One aspartate stands out at our site on the bacterial ribonuclease VapC: a charged side chain on a helix, in the company of greasy methionines and leucines.

Here is the target: MKLLLDTNVISDARLKRSSALMSWLAGQEIGNLALSVITMLELERGVRRKERTDSSGARPLRLWLEQDVRPMFEGRLLPVDEPTAITAAGLHIPDPLPEMDALIASTAIVRDLVLVTRNVRDFQRTGVRLLNPWESAS

And here is our starting minibinder: PFEKRPGESLEERLDRVLRKQFRGPLEHHSFLPDLFEEAAAHYEARPPRSERDAEDRAFYRALRDRLRARLAA

Backbone model:
């Protein structure tokens, strides 16, 4: 297990908006890919928001989450444990960042993973190792 | 759940993945079938780099063919 995928990797992969992302993802050994429970929180929240406003239109999103995402990452869904929480607290000093980003970045730091994200600039000051697959094979 | 398990044959791996991950109608999956089409193409575009790489190449090719056959039925 070597790579922590942020939420936008998974949501953009579903939408197939980037051939570079899909090609990069298809080339990875799946056992090296992990998600944070924070990503699952964000995906579940997004699905529930869609279900509230458009229940029939949300059905494909619910199926994707339950039939594609959860099975793909079974056993590789990383919790926010105490070392991760303590590390995340430190990332807010001297300047805070969005809470969910701090928890995702600290998960990667504590577990010595590369954070896979489109938003490299947003994580630069955290010291986490970064990879942007949207730009790796243009 | 897609990786080869110790002692698992190609057919055993294929049956396990199809049964566990593609149990329902294929239209319930909006991502994994397309990912595995691309993965099979990725392996076919280059020679195997190891015995494990050759095993994965064979697996993704077989998985693609089985998913295509389900769509045709």
């Amino acid at each position: 297990m070597k790579l922590l995928l942020d939420t936008n990797v998974i949501s953009d992969a579903r939408l197939k908006r980037s051939s570079a992302l899909m090609s990069w993802l298809a080339g990875q050994e799946i056992g090296n890919l992990a998600l944070s429970v924070i990503t699952m929180l964000e995906l579940e929240r997004g699905v529930r928001r869609k279900e509230r406003t458009d229940s029939s239109g949300a059905r494909p999103l619910r199926l994707w989450l339950e039939q594609d995402v959860r099975p793909m990452f079974e056993g590789r869904l990383l919790p926010v444990d105490e070392p991760t929480a303590i590390t995340a607290a430190g990332l807010h000093i001297p300047d805070p960042l969005p809470e969910m980003d701090a928890l995702i970045a600290s998960t990667a730091i504590v577990r010595d993973l590369v954070l896979v994200t489109r938003n490299v600039r947003d994580f630069q000051r955290t010291g986490v190792r970064l990879l942007n697959p949207w730009e790796s094979a243009s | 759940p897609f990786e080869k398990r110790p002692g698992e044959s190609l057919e055993e791996r294929l049956d396990r993945v199809l049964r566990k991950q593609f149990r329902g109608p294929l239209e319930h999956h909006s991502f994994l079938p397309d990912l595995f089409e691309e993965a099979a193409a990725h392996y076919e575009a280059r020679p195997p780099r190891s015995e494990r790489d050759a095993e994965d190449r064979a697996f993704y090719r077989a998985l693609r063919d089985r998913l295509r056959a389900r769509l045709a039925a």

That aspartate is Asp68, and the binder meets it with its second helix. Every structure and binding change you'll hear about is computed, not measured. Each round edits the best design so far, which we'll call the baseline.

## Round 1: H29I

First, H29I: predicted binding goes down sharply. The binder's His29, on helix 2, rests against target Gln67 and hydrogen-bonds to Asp68. Isoleucine cannot make that bond, which may be why the model finds no convincing complex.

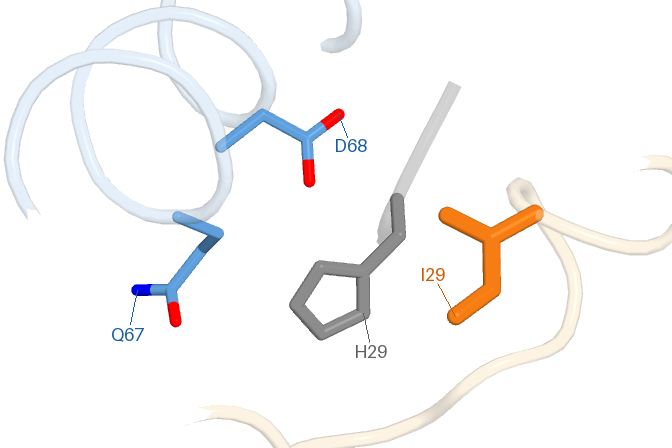
H29I overlaid on the baseline pose, with the old side chain gray, the new one orange, and target Gln67 and Asp68 blue. Here and below, any dashes link polar atoms that lie close in one sampled model; a bond that most other predictions lack is treated as absent in the text.

## Round 2: H28G/L35M

Introduce H28G/L35M and you get a steep decline in modelled binding. On helix 2, His28 touches target Leu63, while Leu35 meets target Leu25, Ala26 and Met72. Glycine removes a side chain and methionine adds flexibility, so either could explain the uncertain docking.

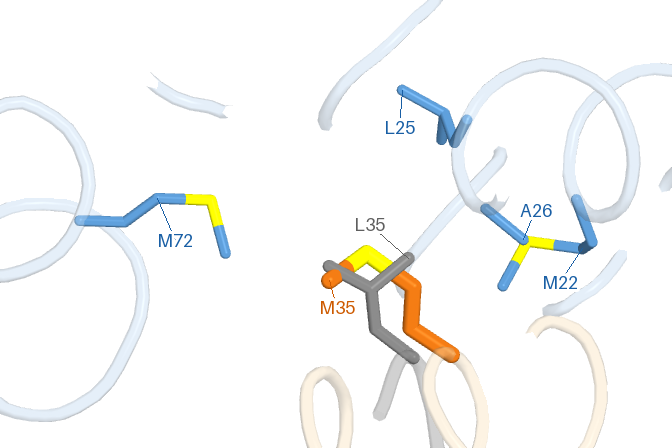
L35M with target Met22, Leu25, Ala26 and Met72.

## Round 3: S30T/E38N

If we made S30T/E38N, binding would be expected to suffer badly. The binder's Ser30 backbone bonds to target Lys16 and Asp68, and its Glu38 lies against target Met22 and Ala26. Threonine's branching or asparagine's shorter reach might interfere, but we have no reliable pose to check.

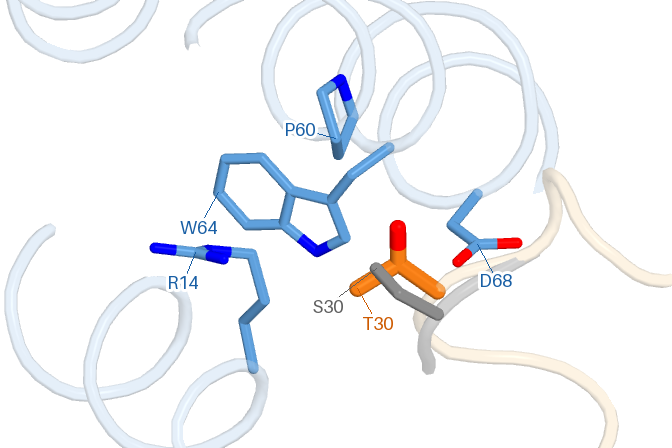
S30T overlaid on the baseline pose, near target Arg14, Trp64 and Asp68.

## Round 4: H42K

Now H42K: computed binding drops a long way. His42, farther along helix 2, sits against target Gly27. With lysine, this binder cannot be placed confidently, and that modest contact doesn't tell us why.

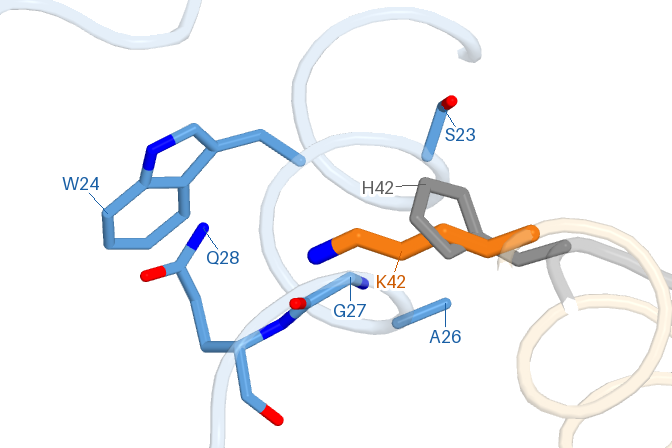
H42K overlaid on the baseline pose, near target Ser23, Ala26 and Gly27.

## Round 5: F31I

Put in F31I and you get a large predicted loss. The binder's Phe31 nestles among target Ala13, Met22, Leu25, Asp68 and Met72, with its backbone bonded to Asp68. Isoleucine gives no settled pose, suggesting that being hydrophobic isn't enough here.

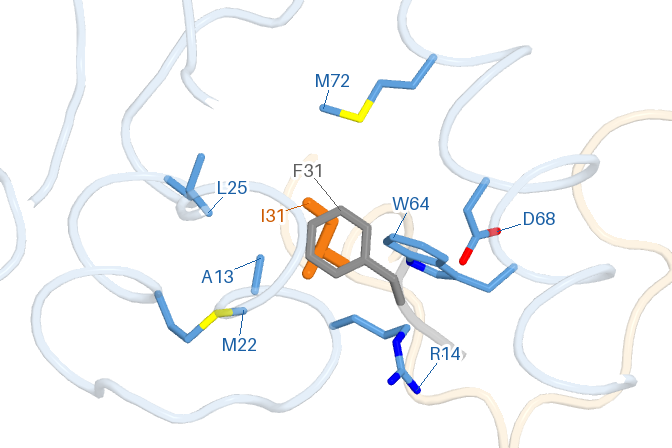
F31I with target Ala13, Met22, Leu25, Asp68 and Met72.

## Round 6: P1W/F31Y

Were we to make P1W/F31Y, the model expects severely compromised binding. The binder's Pro1 only grazes the target around Met72 and Arg76. Tryptophan adds bulk there, while tyrosine brings a hydroxyl into Phe31's largely greasy pocket. Either might unsettle the complex.

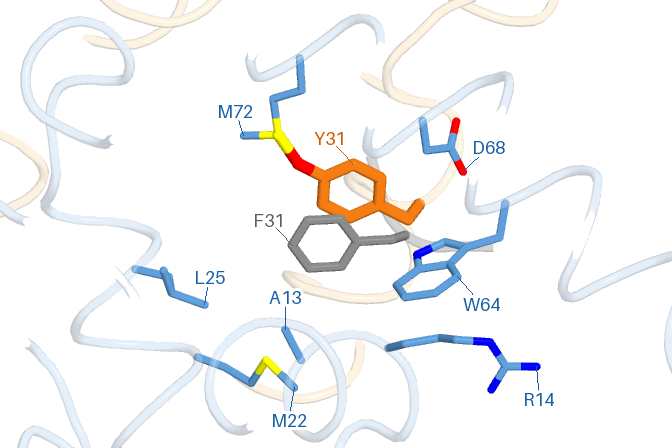
F31Y with target Ala13, Met22, Asp68 and Met72.

## Round 7: A39L/R52Q

On to A39L/R52Q: predicted binding falls heavily. The binder's Ala39 brushes target Ala26, and its Arg52, on helix 3, forms a salt bridge with target Glu29. Glutamine forfeits the charge and leucine might crowd the surface, though no dependable structure emerges.

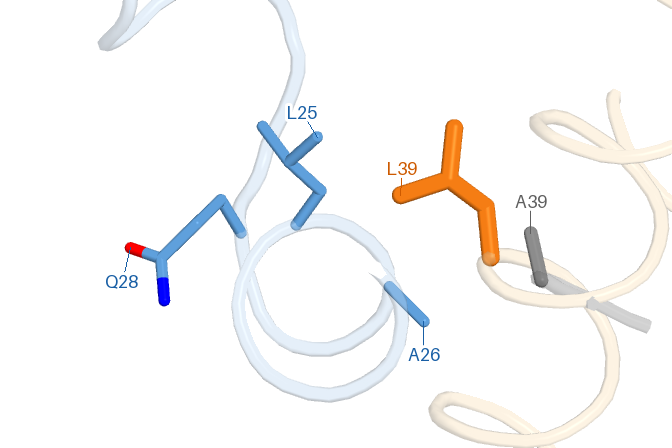
A39L with target Leu25, Ala26 and Gln28.

## Round 8: F36M

Introduce F36M and you get a large improvement in predicted binding. Phe36, on helix 2, presses against target Ile30, which methionine hardly reaches. Elsewhere, binder Glu3 gains contact with target Glu29, while binder Phe2 and Phe31 lose some packing. These contacts don't explain the gain. Met36 joins the baseline.

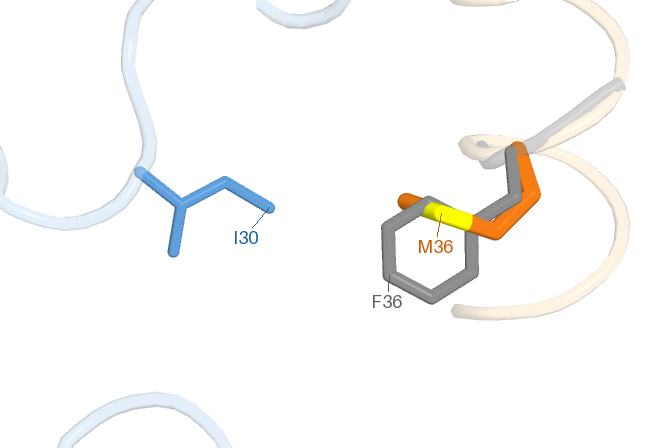
F36M beside target Ile30.

## Round 9: H28D

If H28D were made, we'd expect weaker binding. The binder's new aspartate touches target Leu63 as histidine does, but binder Phe31 loses target Met72. A carboxylate is plausibly a poor partner for leucine.

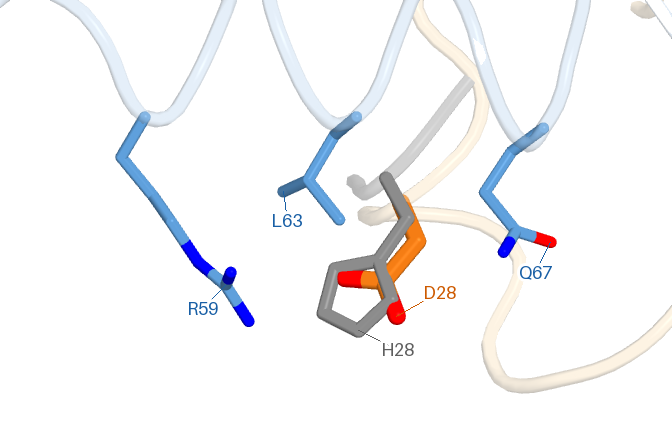
H28D with target Arg59, Leu63 and Gln67.

## Round 10: K20F/D34Y

Next, K20F/D34Y: modelled binding plunges. Lys20, on helix 1, skims target Pro71, while binder Asp34 pairs with target Lys16. Tyrosine cannot keep that salt bridge, a possible reason the pose becomes uncertain, although we can't separate the edits.

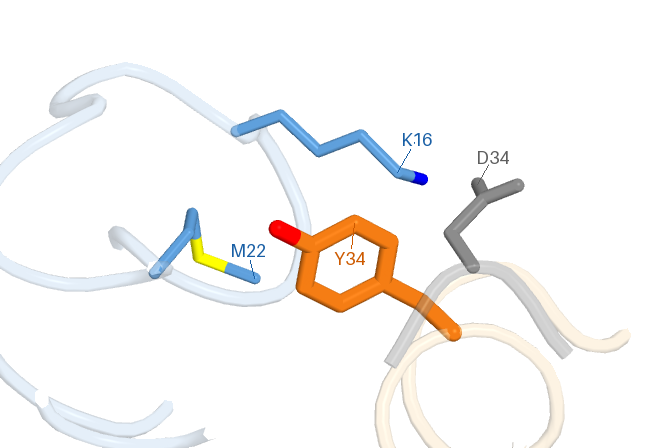
D34Y with target Lys16 and Met22.

## Round 11: P1Y/Q21I/D34Y

Make P1Y/Q21I/D34Y and you get a severe computed decline, with no trustworthy pose. The binder's Pro1 is peripheral, but its Gln21 hydrogen-bonds to the backbone of target Pro71 and Met72. Isoleucine's side chain cannot do that, and the salt bridge to target Lys16 is sacrificed again.

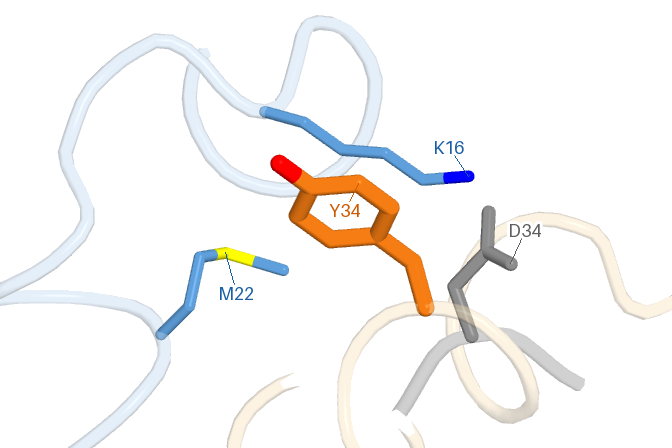
D34Y beside target Lys16 and Met22.

## Round 12: F31L/R52Y

If we made F31L/R52Y, predicted binding would be far weaker. Leucine offers less surface than phenylalanine to target Ala13, Met22 and Met72, and tyrosine has no positive charge for target Glu29. Both could matter; the complex remains unresolved.

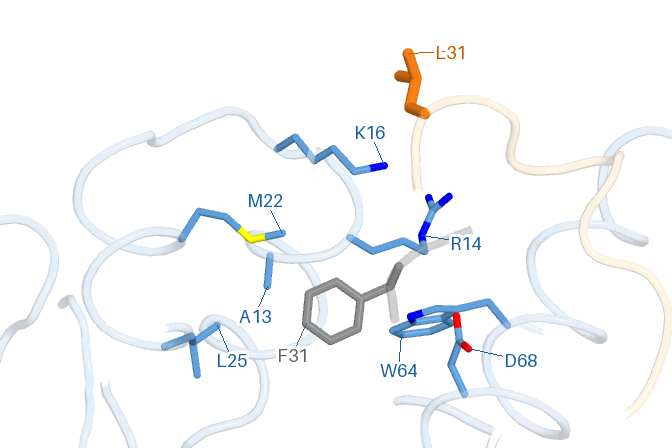
F31L overlaid on the baseline pose, near target Ala13, Met22 and Asp68.

## Round 13: E3G/K20L/H42N

Consider E3G/K20L/H42N: computed binding goes far down. Glycine removes binder Glu3's possible repulsion with target Glu29, but also its bond to target Gly31's backbone. The other edits alter side chains beside target Pro71 and Gly27. Without a firm pose, we can't assign blame.

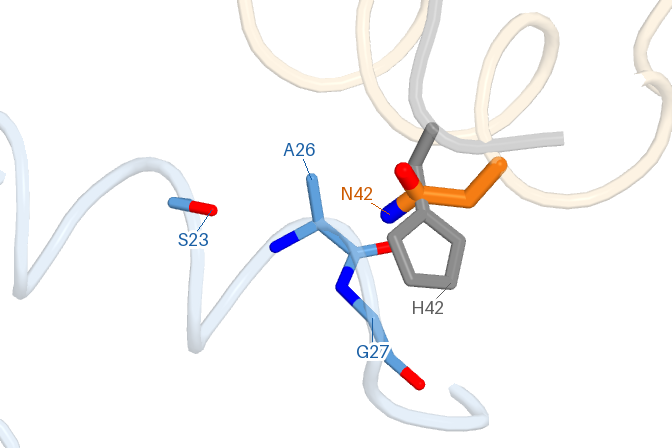
H42N with target Ser23, Ala26 and Gly27.

## Round 14: L32I/A39L/H42Y

Introduce L32I/A39L/H42Y and the prediction is a major decline. The binder's Leu32 contacts target Met72 and bonds through its backbone to Asp68. Isoleucine branches close to that backbone, and the other edits add bulk near target Ala26 and Gly27. Poor fit may explain the doubtful docking.

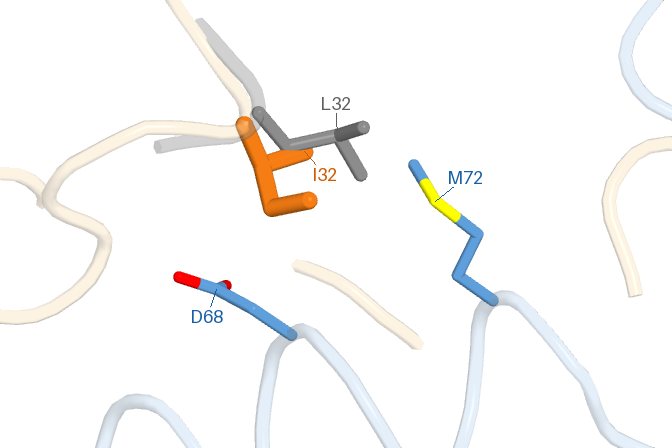
L32I with target Asp68 and Met72.

## Round 15: F2L/Q21F/L35A

Were F2L/Q21F/L35A made, we'd expect greatly compromised binding. The binder gives up Phe2's ring against target Ile30, Gln21's hydrogen bonds, and Leu35's reach toward target Met22, Leu25 and Ala26. Any of these could be why no clear arrangement appears.

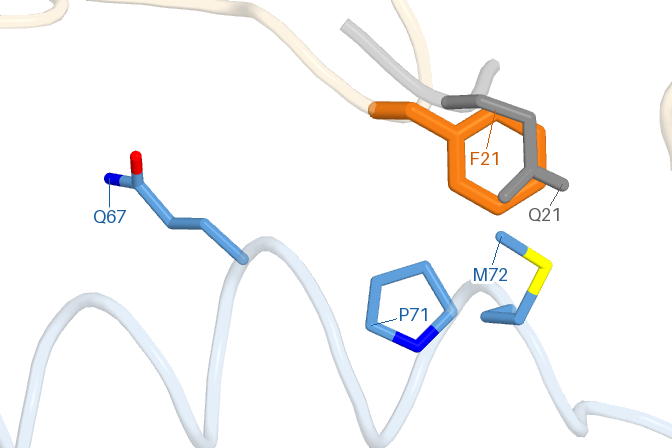
Q21F with target Gln67, Pro71 and Met72.

## Round 16: F31W

Now F31W: predicted binding goes down. The larger ring reaches target Arg14 and Trp64, but this position's backbone bond to Asp68 disappears, as does binder His29's packing against that aspartate. The extra reach seems to come at the cost of disturbing its surroundings.

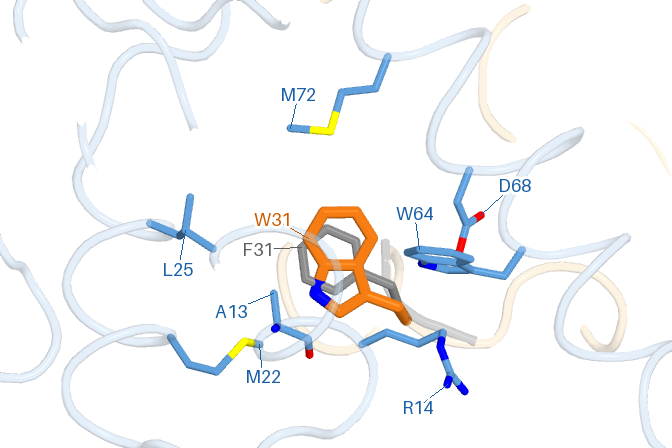
F31W with target Ala13, Arg14, Trp64 and Asp68.

## Round 17: Q21M/F31W/Y60V

Put in Q21M/F31W/Y60V and modelled binding declines steeply, leaving no credible pose. Methionine lacks the amide that binder Gln21 offers the target backbone. Tyr60, on helix 3, scarcely touches target Ile30 but might support the binder's fold. Since F31W alone costs less, the added edits probably contribute.

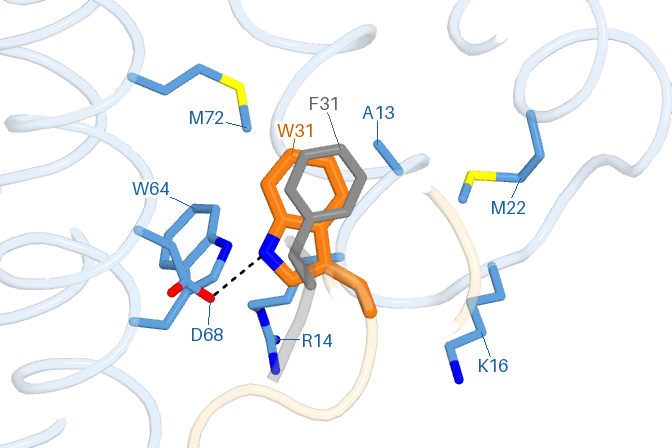
F31W with target Arg14, Lys16, Trp64 and Asp68.

## Round 18: F31W/A39K

If we made F31W/A39K, binding would be expected to improve. The binder's Trp31 reaches target Ile10, Arg14 and Trp64, bonds to Ala13's backbone, and keeps its own backbone bond to Asp68. Where alanine only brushes the surface, binder Lys39 hydrogen-bonds to the backbone of target Ala26 and Gln28 and lies against Ile30.

F31W alone loses against this same baseline, so lysine makes the difference, perhaps by holding the helix where tryptophan fits. We haven't seen A39K by itself. Both edits carry forward.

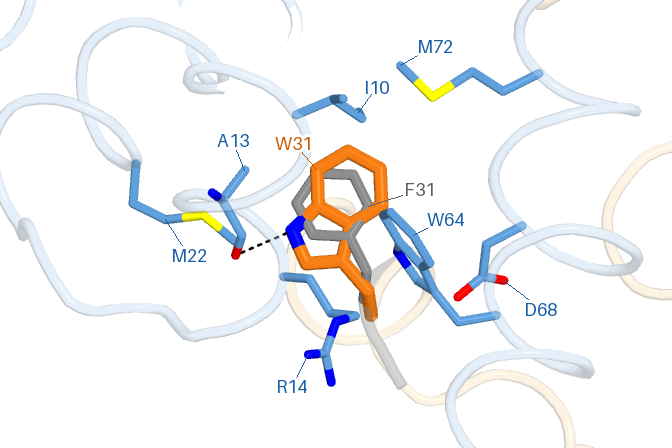
F31W with target Ile10, Ala13, Arg14, Trp64 and Asp68.

## Round 19: P33V/E38L/H42K

Take P33V/E38L/H42K: predicted binding goes up. Binder position 33 makes no steady target contact either way. Leu38 settles against target Met22, which glutamate only grazes, a sensible hydrophobic match. The binder's Lys42 keeps target Ala26 and Gly27 and adds a hydrogen bond to Ser23.

Remember that H42K alone fares badly in the starting design. Its effect apparently depends on context, and we can't credit any single edit here. We keep all three.

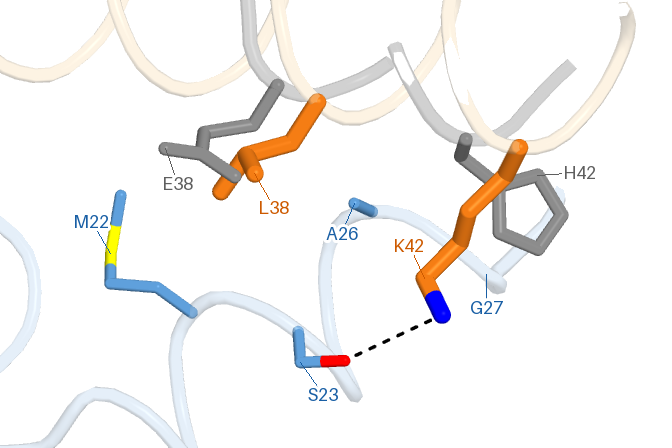
H42K and E38L with target Met22, Ser23, Ala26 and Gly27.

That brings us to our best design, F31W/P33V/F36M/E38L/A39K/H42K, which has a confidently modelled interface and is predicted to bind far better than the start.

Here is its sequence: PFEKRPGESLEERLDRVLRKQFRGPLEHHSWLVDLMELKAAKYEARPPRSERDAEDRAFYRALRDRLRARLAA

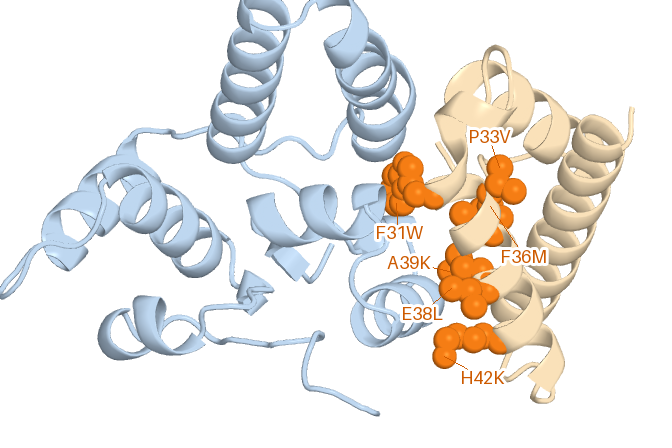
The final complex, with the target pale blue, the binder pale orange, and side chains that differ from the start as orange spheres.

So what does this target want? The predictions favor an interface carried by binder helix 2, with a large aromatic at 31 beside target Asp68 and Met72: phenylalanine, or tryptophan when Lys39 accompanies it. Around that, they favor keeping binder His28, Leu32 and Leu35 for packing, and methionine over phenylalanine at 36. Leu38 and Lys42 suit target Met22 and Ser23, at least alongside Val33.

They also favor specific polar partners: binder His29 for target Asp68, Asp34 for target Lys16, Arg52 for target Glu29, and Gln21 and Lys39 for exposed target backbone. Avoid trading those for greasy side chains, shrinking the ring at 31 to an aliphatic group, or putting an acid at 28. Much of that evidence comes from combined edits, so judge each side chain together with its neighbors.